# Reading a nanobody interface: mutations against an archaeal SH3 domain-containing protein

The starting design is a nanobody with no reliably modelled position on its target, an SH3 domain-containing protein from Archaea. All structures and binding effects here are computational predictions, not experimental measurements.

Target: MVPLQQVDSGTMALVVAGYEAQYPDPLTMNSGGALKIVKRRNEEWPGWVFCESQSGKRGWVPEKSIKIDGETAVAQQNYVAREVTVMEGEIVRIESVESGWAWVTNMTDATGWVPLKNLKIVE

Starting nanobody: EVQLVESGGGLVQPGRSLTLSCAASGSISSTQVFGWYRQAPGKQRELVAAISRRSAMYADSVKGRFTISRDNAKNSIYLQMNSLRPEDTALYYCARLRTTDKGSNYWGQGTQVTVSS

Predicted starting complex, target first:
């Protein structure tokens, strides 16, 4: 069993399976902003909560980035639910990891979420 | 297994340019990812540039000064190094990038780059 290791910021990774971003108009939230809880749990991606912002946009947010009170929540940090499309064979820089997803920078300097399972760290 | 042989190193003054070449002993596939690494005395080997079929990525210390390229027809990978600095002094290696779960890279002899007045 390989021990769990934290991925350091700036680590390069190879895209081993493509991922198509699924949001044209991502949810954004600012620290202190109010959110509605639309779906409390994602069975595939534990640690993510589906929310609606005051502007009416919906998206998955990290559970630890919000303080939940019943059917509402308060954002504890700034966040955008933007994903980025990556193709097999591309190289990305991992900036951070959250609950099975990586916030990456691609070669055109676009940033966004990609499932960590679509990436492999290179030596 | 494909062997990679580095060349093009030398002694140059700060601010000058060098082009490093990496010749493969056999055909290289467009789906293979290659990189240039460097190792200064007493330091760990570091990846400075990587190239896939569609993109290249650079360490922050060389971005804007170094350019990696490939020519699959010539089975070659290149590193154009501009605006060289003394801290770029190192032994430079070309290697096929492997994911950490696929074992260690094969390392050749490398090519020495020395940037000094």
């Amino acid at each position: 069993m390989v021990p769990l290791q934290q991925v350091d910021s700036g680590t390069m990774a190879l895209v081993v399976a493509g991922y198509e971003a699924q949001y044209p108009d991502p949810l954004t939230m600012n620290s202190g902003g109010a959110l509605k809880i639309v779906k409390r749990r994602n069975e595939e991606w534990p640690g993510w909560v589906f929310c609606e912002s005051q502007s009416g946009k919906r998206g998955w947010v990290p559970e630890k980035s919000i303080k939940i009170d019943g059917e509402t929540a308060v954002a504890q940090q700034n966040y955008v639910a933007r994903e980025v499309t990556v193709m097999e064979g591309e190289i990305v820089r991992i900036e951070s990891v959250e609950s099975g997803w990586a916030w990456v920078t691609n070669m055109t300097d676009a940033t966004g979420w990609v499932p960590l399972k679509n990436l492999k760290i290179v030596e | 297994e494909v062997q990679l042989v580095e060349s093009g190193g030398g002694l140059v003054q700060p601010g000058r340019s060098l082009t490093l070449s990496c010749a493969a002993s056999g055909s290289i596939s467009s789906t293979q990812v290659f990189g240039w690494y460097r190792q200064a005395p007493g330091k760990q080997r570091e990846l400075v540039a990587a190239i896939s079929r569609r993109s290249a990525m650079y360490a922050d210390s060389v971005k804007g000064r170094f350019t990696i390229s490939r020519d699959n027809a010539k089975n070659s990978i290149y590193l154009q190094m501009n605006s060289l600095r003394p801290e770029d002094t190192a032994l430079y290696y070309c290697a096929r990038l492997r994911t950490t779960d696929k074992g260690s890279n094969y390392w050749g002899q490398g090519t020495q780059v020395t940037v000094s007045s």

Numbering is sequential along each chain, with no antibody scheme. Mutations are always in the binder, whose binding loops are CDR1, CDR2 and CDR3; target residues are identified as such.

## Round 1: V33Y and M57W

V33Y in CDR1 and M57W in CDR2 introduce large aromatics where no contacts can yet be assigned. Under these mutations, predicted affinity moves downward. The binder remains unplaced, so crowding is only a guess.

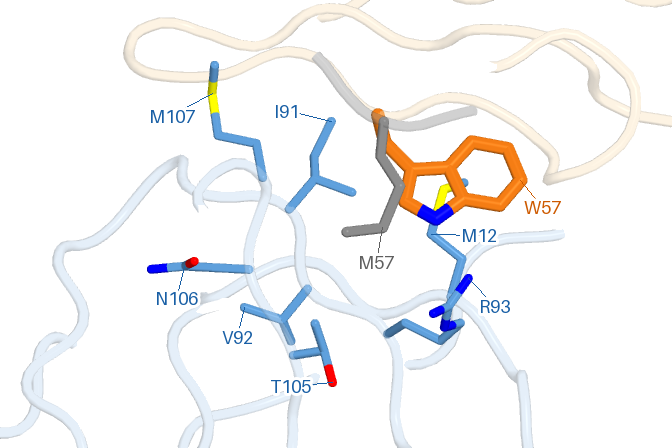
M57W, with the old side chain gray, the new one orange and target residues, including M12, I91 and R93, blue. The close-ups each come from a single predicted structure, whose polar contacts are dashed; some don't hold up in repeat predictions, and the text doesn't count them.

## Round 2: I51V

I51V shortens a CDR2 side chain by one carbon. What it produces is essentially unaltered predicted binding. Placement stays uncertain, and the mutation is not kept.

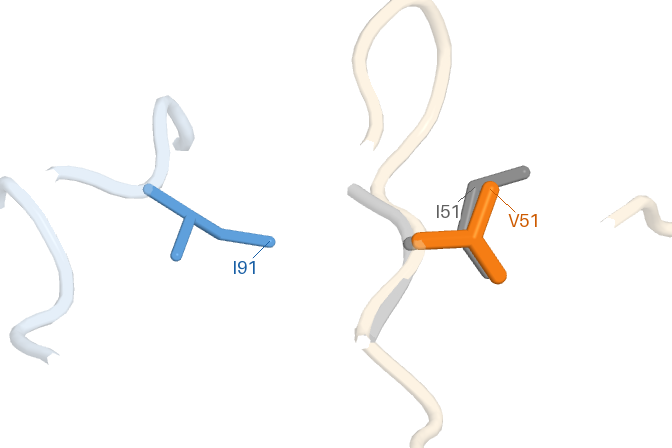
I51V beside target I91.

## Round 3: Y58E and R98L

Y58E puts an acid in CDR2, while R98L removes a positive charge from CDR3. The predictions class this mutant as affinity-reducing. No dependable contacts explain why.

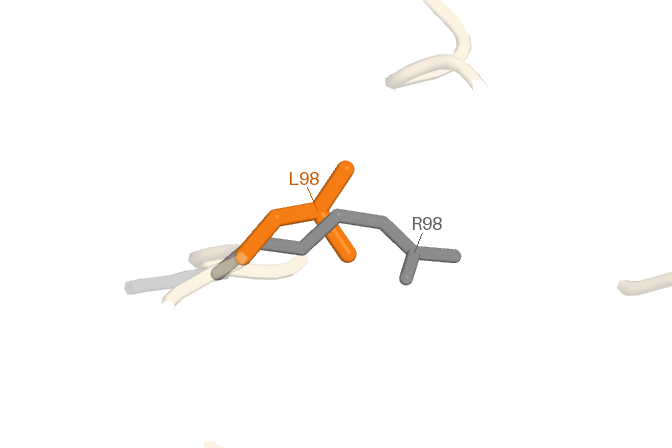
R98L, with the old binder overlaid on the new pose and no target residue near enough to draw.

## Round 4: A56T and T100N

A56T adds a branched side chain to CDR2, and T100N puts an amide in CDR3. This variant is predicted to lose affinity. Without a settled pose, the cause remains open.

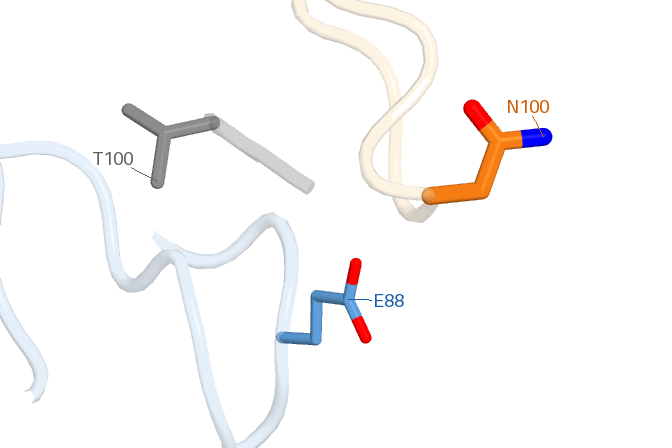
T100N near target E88, with the old binder overlaid on the new pose.

## Round 5: A50Y and R54F

A50Y and R54F place two aromatic rings in CDR2. They render the binder less potent in modelled binding. Added hydrophobic surface does not settle its position here.

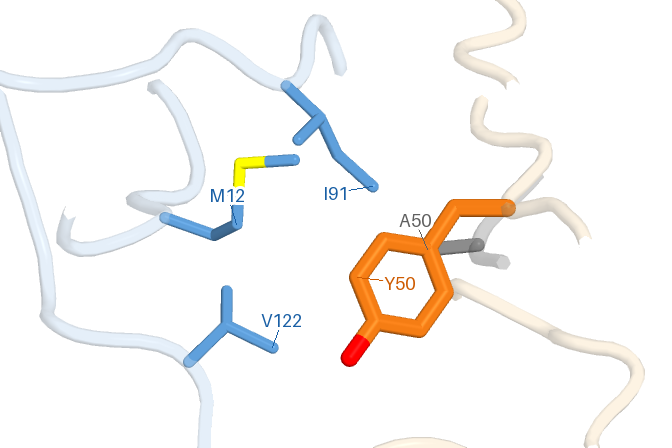
A50Y with target M12, I91 and V122.

## Round 6: S52T and T100F

S52T adds a methyl group in CDR2, and T100F a ring in CDR3. Carrying both, the binder is impaired in predicted binding, again without interpretable contacts. The start remains the best design so far.

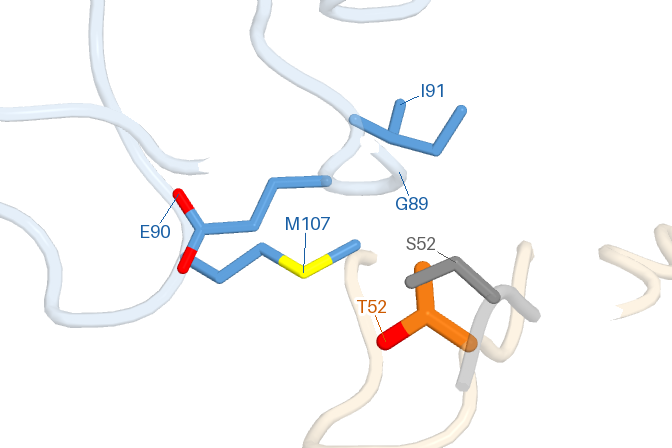
S52T with target G89, E90, I91 and M107.

## Round 7: S104A and N105D

In CDR3, S104A removes a hydroxyl and N105D turns an amide into an acid. Under this pair, predicted affinity moves upward, and both are carried forward.

Contacts can now be read: A104 makes a backbone-to-backbone hydrogen bond with target E123, while D105 has no steady partner. Since that bond uses no side chain, the pair may act through loop shape.

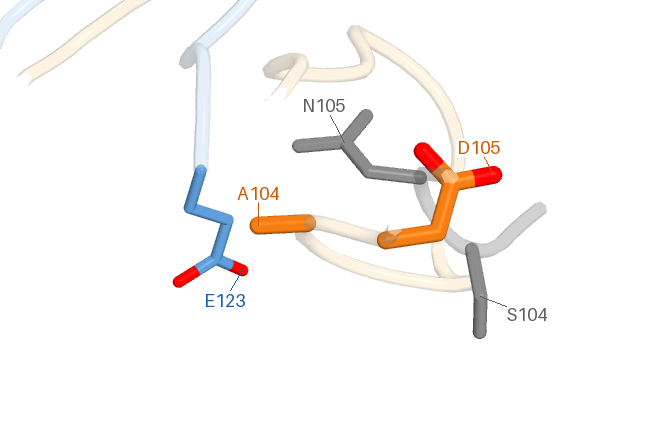
N105D and S104A near target E123.

## Round 8: D105T

D105T replaces that unengaged acid with threonine. The result is tighter predicted binding, and the mutation is kept.

Binder T105 rests against target E123 and hydrogen-bonds to its backbone. The A104 bond disappears, while R54 gains contact with target M107. A neutral hydroxyl probably suits the acidic end of the target chain better than another negative charge.

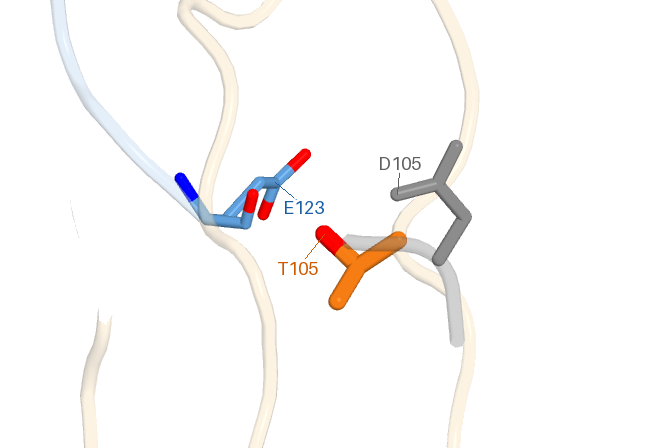
D105T beside target E123.

## Round 9: S52I and T99I

S52I and T99I remove two hydroxyls. S52 hydrogen-bonds to the target's G89 backbone and touches its I91; T99 lies against target L14 and K120. The mutant is classed as strongly affinity-reducing in the predictions.

The binder loses its defined placement. Isoleucine cannot make a side-chain hydrogen bond and needs more room, though either mutation could be responsible.

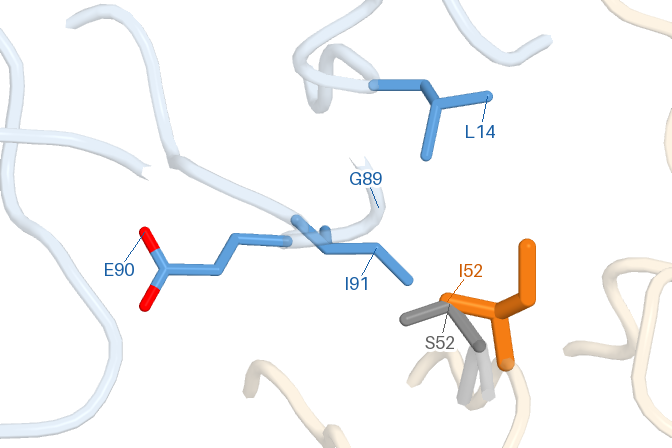
S52I with target L14, G89, E90 and I91.

## Round 10: R98N and T99V

R98N changes a residue whose backbone pairs with that of target E123, and T99V removes the hydroxyl near target L14 and K120. The variant loses much of its predicted affinity.

No reliable pose remains. Valine nearly matches threonine in shape, so lost polarity at 99 or lost charge at 98 seems likelier than crowding.

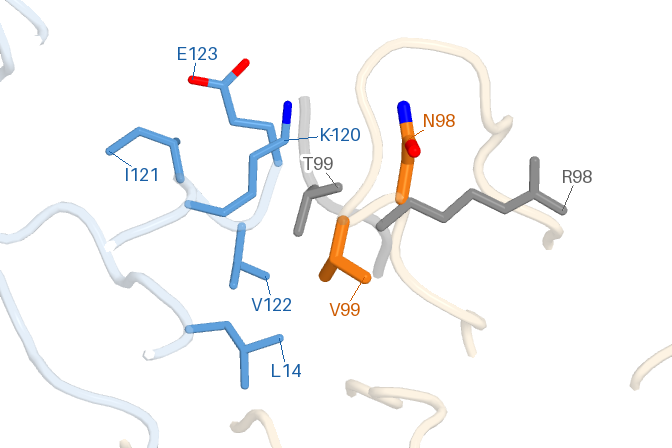
T99V and R98N with target L14 and K120 through E123.

## Round 11: S55T and R98L

S55T alters a serine that touches the target's E90 and M107 and hydrogen-bonds to its I91 backbone. R98L again replaces the arginine beside target E123. Together they render the binder far less potent in predicted binding.

Its position becomes uncertain. The extra methyl may crowd CDR2, or CDR3 may need its arginine.

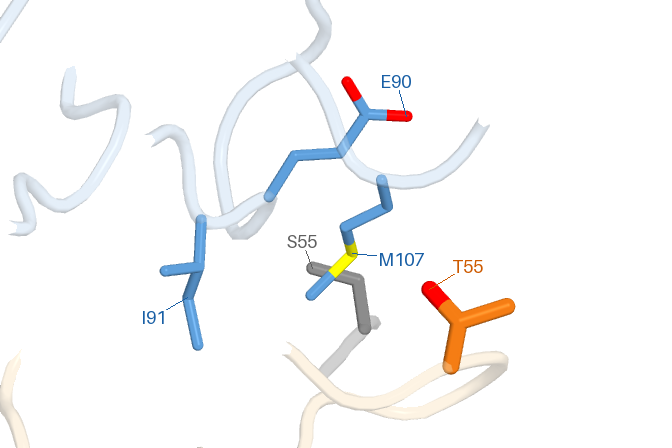
S55T with target E90, I91 and M107.

## Round 12: A50W and M57L

A50W enlarges a residue that only grazes target M12 and I91. M57L introduces branching into a side chain spanning target M12, I91, V92, R93 and N106. Carrying these, the binder is severely impaired in predicted binding.

It no longer settles on the target. Plausibly tryptophan lacks room, or leucine cannot follow the surface as flexible methionine does.

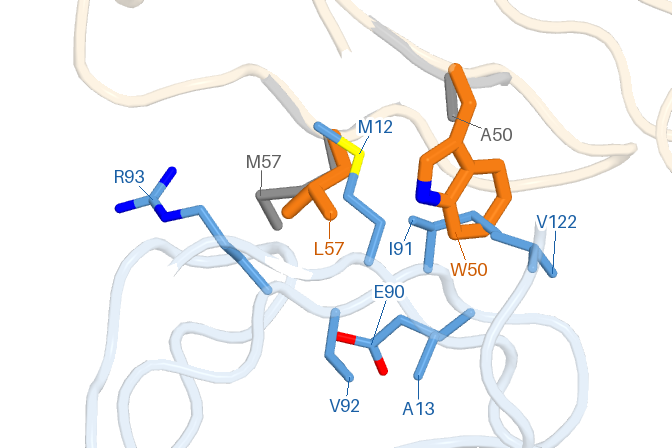
M57L and A50W overlaid on the earlier pose, with target residues including M12, I91 and R93.

## Round 13: R53S and Y58W

R53S shortens a residue hydrogen-bonded to the backbone of target E88. Y58W enlarges one whose own backbone bonds to target R93. Predicted affinity moves upward, giving a new best design so far.

S53 has no steady contact. W58 keeps the backbone bond and, along with M57, now touches target M107, which R54 leaves. Binder K63 also loses its like-charge proximity to target R93. Covering the target's methionine with a broader ring may help, as may reduced repulsion, but neither mutation is tested alone.

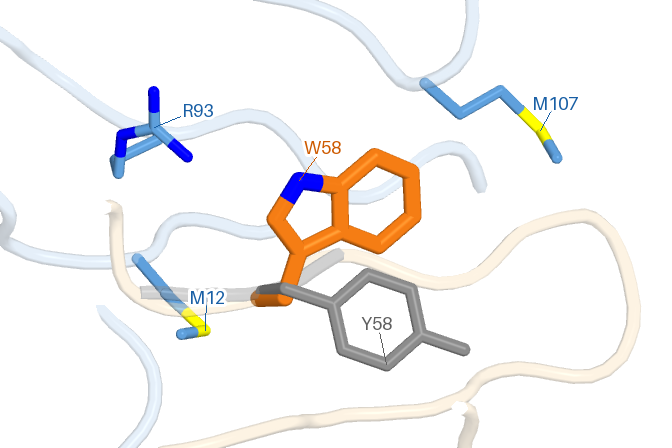
Y58W with target M12, R93 and M107.

## Round 14: T99D and D101Y

T99D puts a charge where threonine touches target L14, and D101Y removes an acid salt-bridged to target K120. What they produce is much weaker predicted binding.

The pose becomes unreliable. Both a carboxylate against leucine and the lost ion pair are plausible costs.

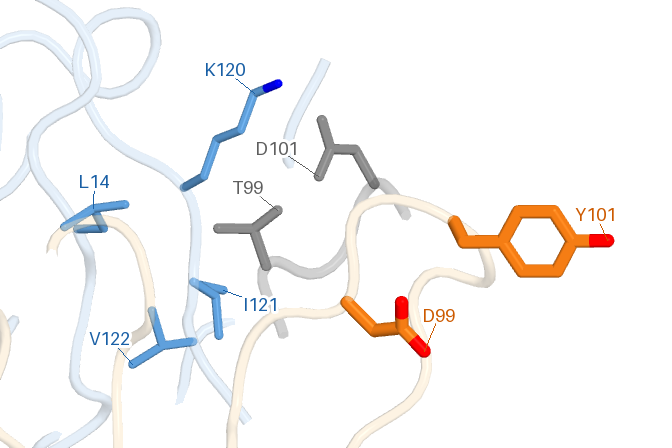
T99D and D101Y overlaid on the earlier pose, with target L14, K120, I121 and V122.

## Round 15: S52T and T105L

S52T revisits the serine contacting target G89 and I91. T105L replaces the threonine bonded to the backbone of target E123. The predictions class this mutant as roughly affinity-neutral, and it is not kept.

T52 preserves both contacts, while L105 touches target E123 without a hydrogen bond. Position 52 apparently accepts a methyl when its hydroxyl stays. The bond at 105 may be dispensable, unless the two effects cancel.

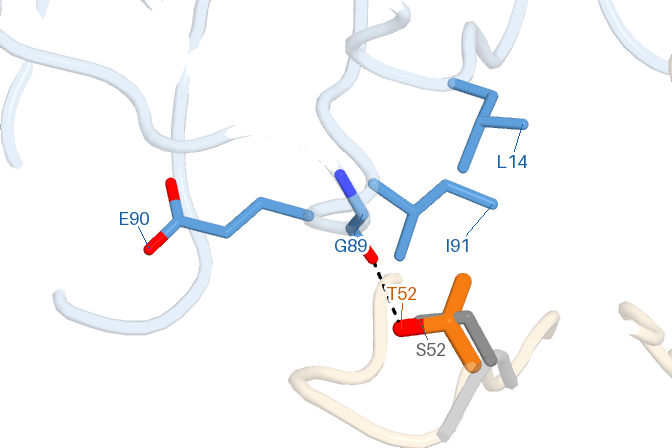
S52T with target L14, G89, E90 and I91.

## Round 16: Q32N and R54K

Q32N shortens a CDR1 residue without steady contacts. R54K replaces an arginine that lies along the target's M87, G89 and E90 and bonds to its E88 backbone. The variant keeps about the same predicted affinity and is set aside.

N32 stays unengaged, and K54 touches only target G89 and E90. Arginine's extra contacts therefore seem to contribute little.

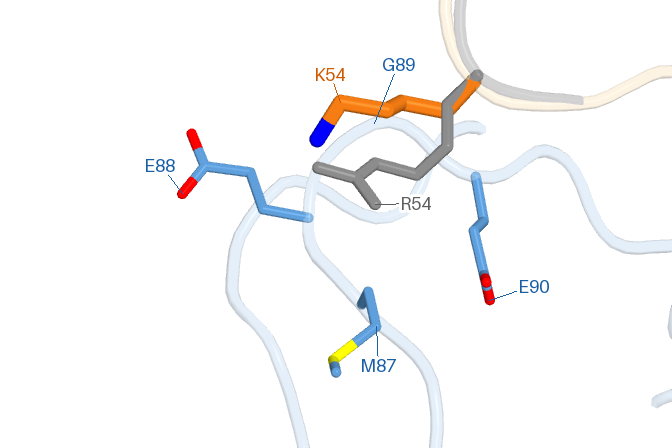
R54K with target M87 through E90.

## Round 17: A50Y and M57V

A50Y enlarges the alanine against target I91, while M57V shortens the methionine spanning target M12, I91 through R93, N106 and M107. They render the binder far less potent in modelled binding.

No dependable placement survives. As in round 12, crowding at 50 or lost reach at 57 could explain it.

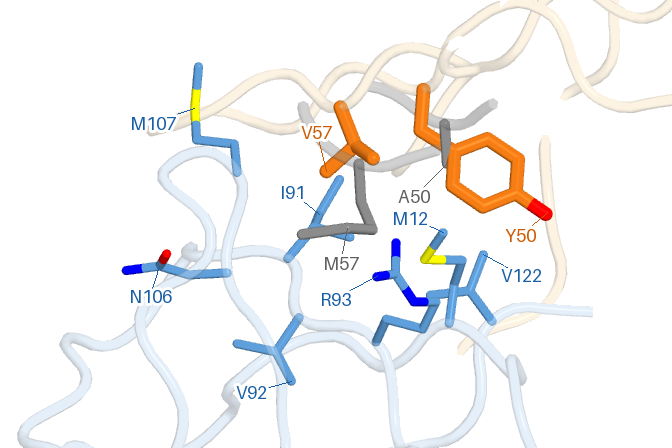
M57V and A50Y with target residues including M12, I91, N106 and M107.

## Round 18: L97R and T99D

L97R and T99D add charges where leucine touches target V122 and E123 and threonine touches target L14. Carrying them, the binder is greatly impaired in predicted binding relative to the best design so far.

R97 sits near the similarly charged target K120, and D99 has no steady contact. Target E123 loses its hydrogen bonds to binder R98 and T105, and its salt bridge to R98. New contacts from V33 to target V122 and Y37 to target E123 do not compensate. Repulsion and lost nonpolar packing probably unsettle CDR3.

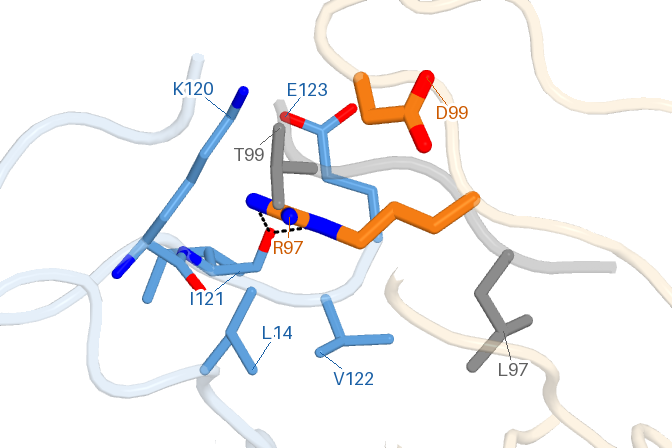
L97R and T99D with target L14 and K120 through E123.

## What this target wants

The best design overall comes from round 13 and carries R53S, Y58W, S104A and N105T relative to the start. Its predicted binding is far better than the start's, with moderate confidence in the modelled interface.

Final nanobody: EVQLVESGGGLVQPGRSLTLSCAASGSISSTQVFGWYRQAPGKQRELVAAISSRSAMWADSVKGRFTISRDNAKNSIYLQMNSLRPEDTALYYCARLRTTDKGATYWGQGTQVTVSS

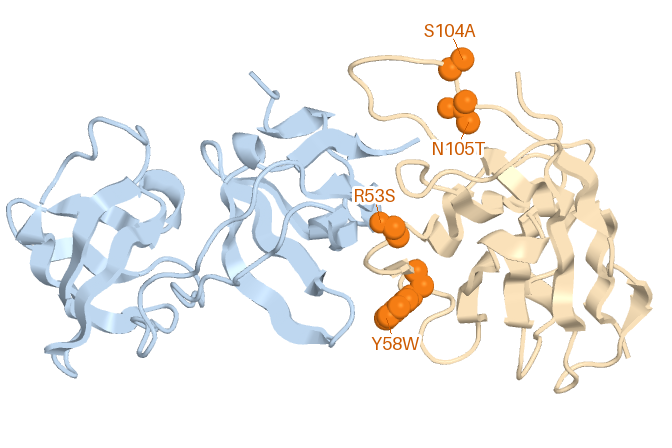
The final complex, with the target pale blue, the binder pale orange and side chains that differ from the start as orange spheres.

In CDR2, the predictions favor small residues around target I91: alanine at 50, serine or threonine at 52 and serine at 55, the latter two positions bonding to the target's backbone. Flexible M57 covers a broad patch and joins W58 against target M107. Position 54 accepts arginine or lysine.

In CDR3, they favor nonpolar L97 against target V122, threonine at 99 against target L14, and R98 with a neutral residue such as threonine at 105 beside target E123. Binder D101 pairs with target K120, while framework D60 and K63 pair with target R93 and D109, respectively.

The predictions disfavor variants with aromatics at 50, charges at 97 or 99, or replacements of M57, R98 or T99. These warnings all come from paired mutations, so each position's share remains an inference.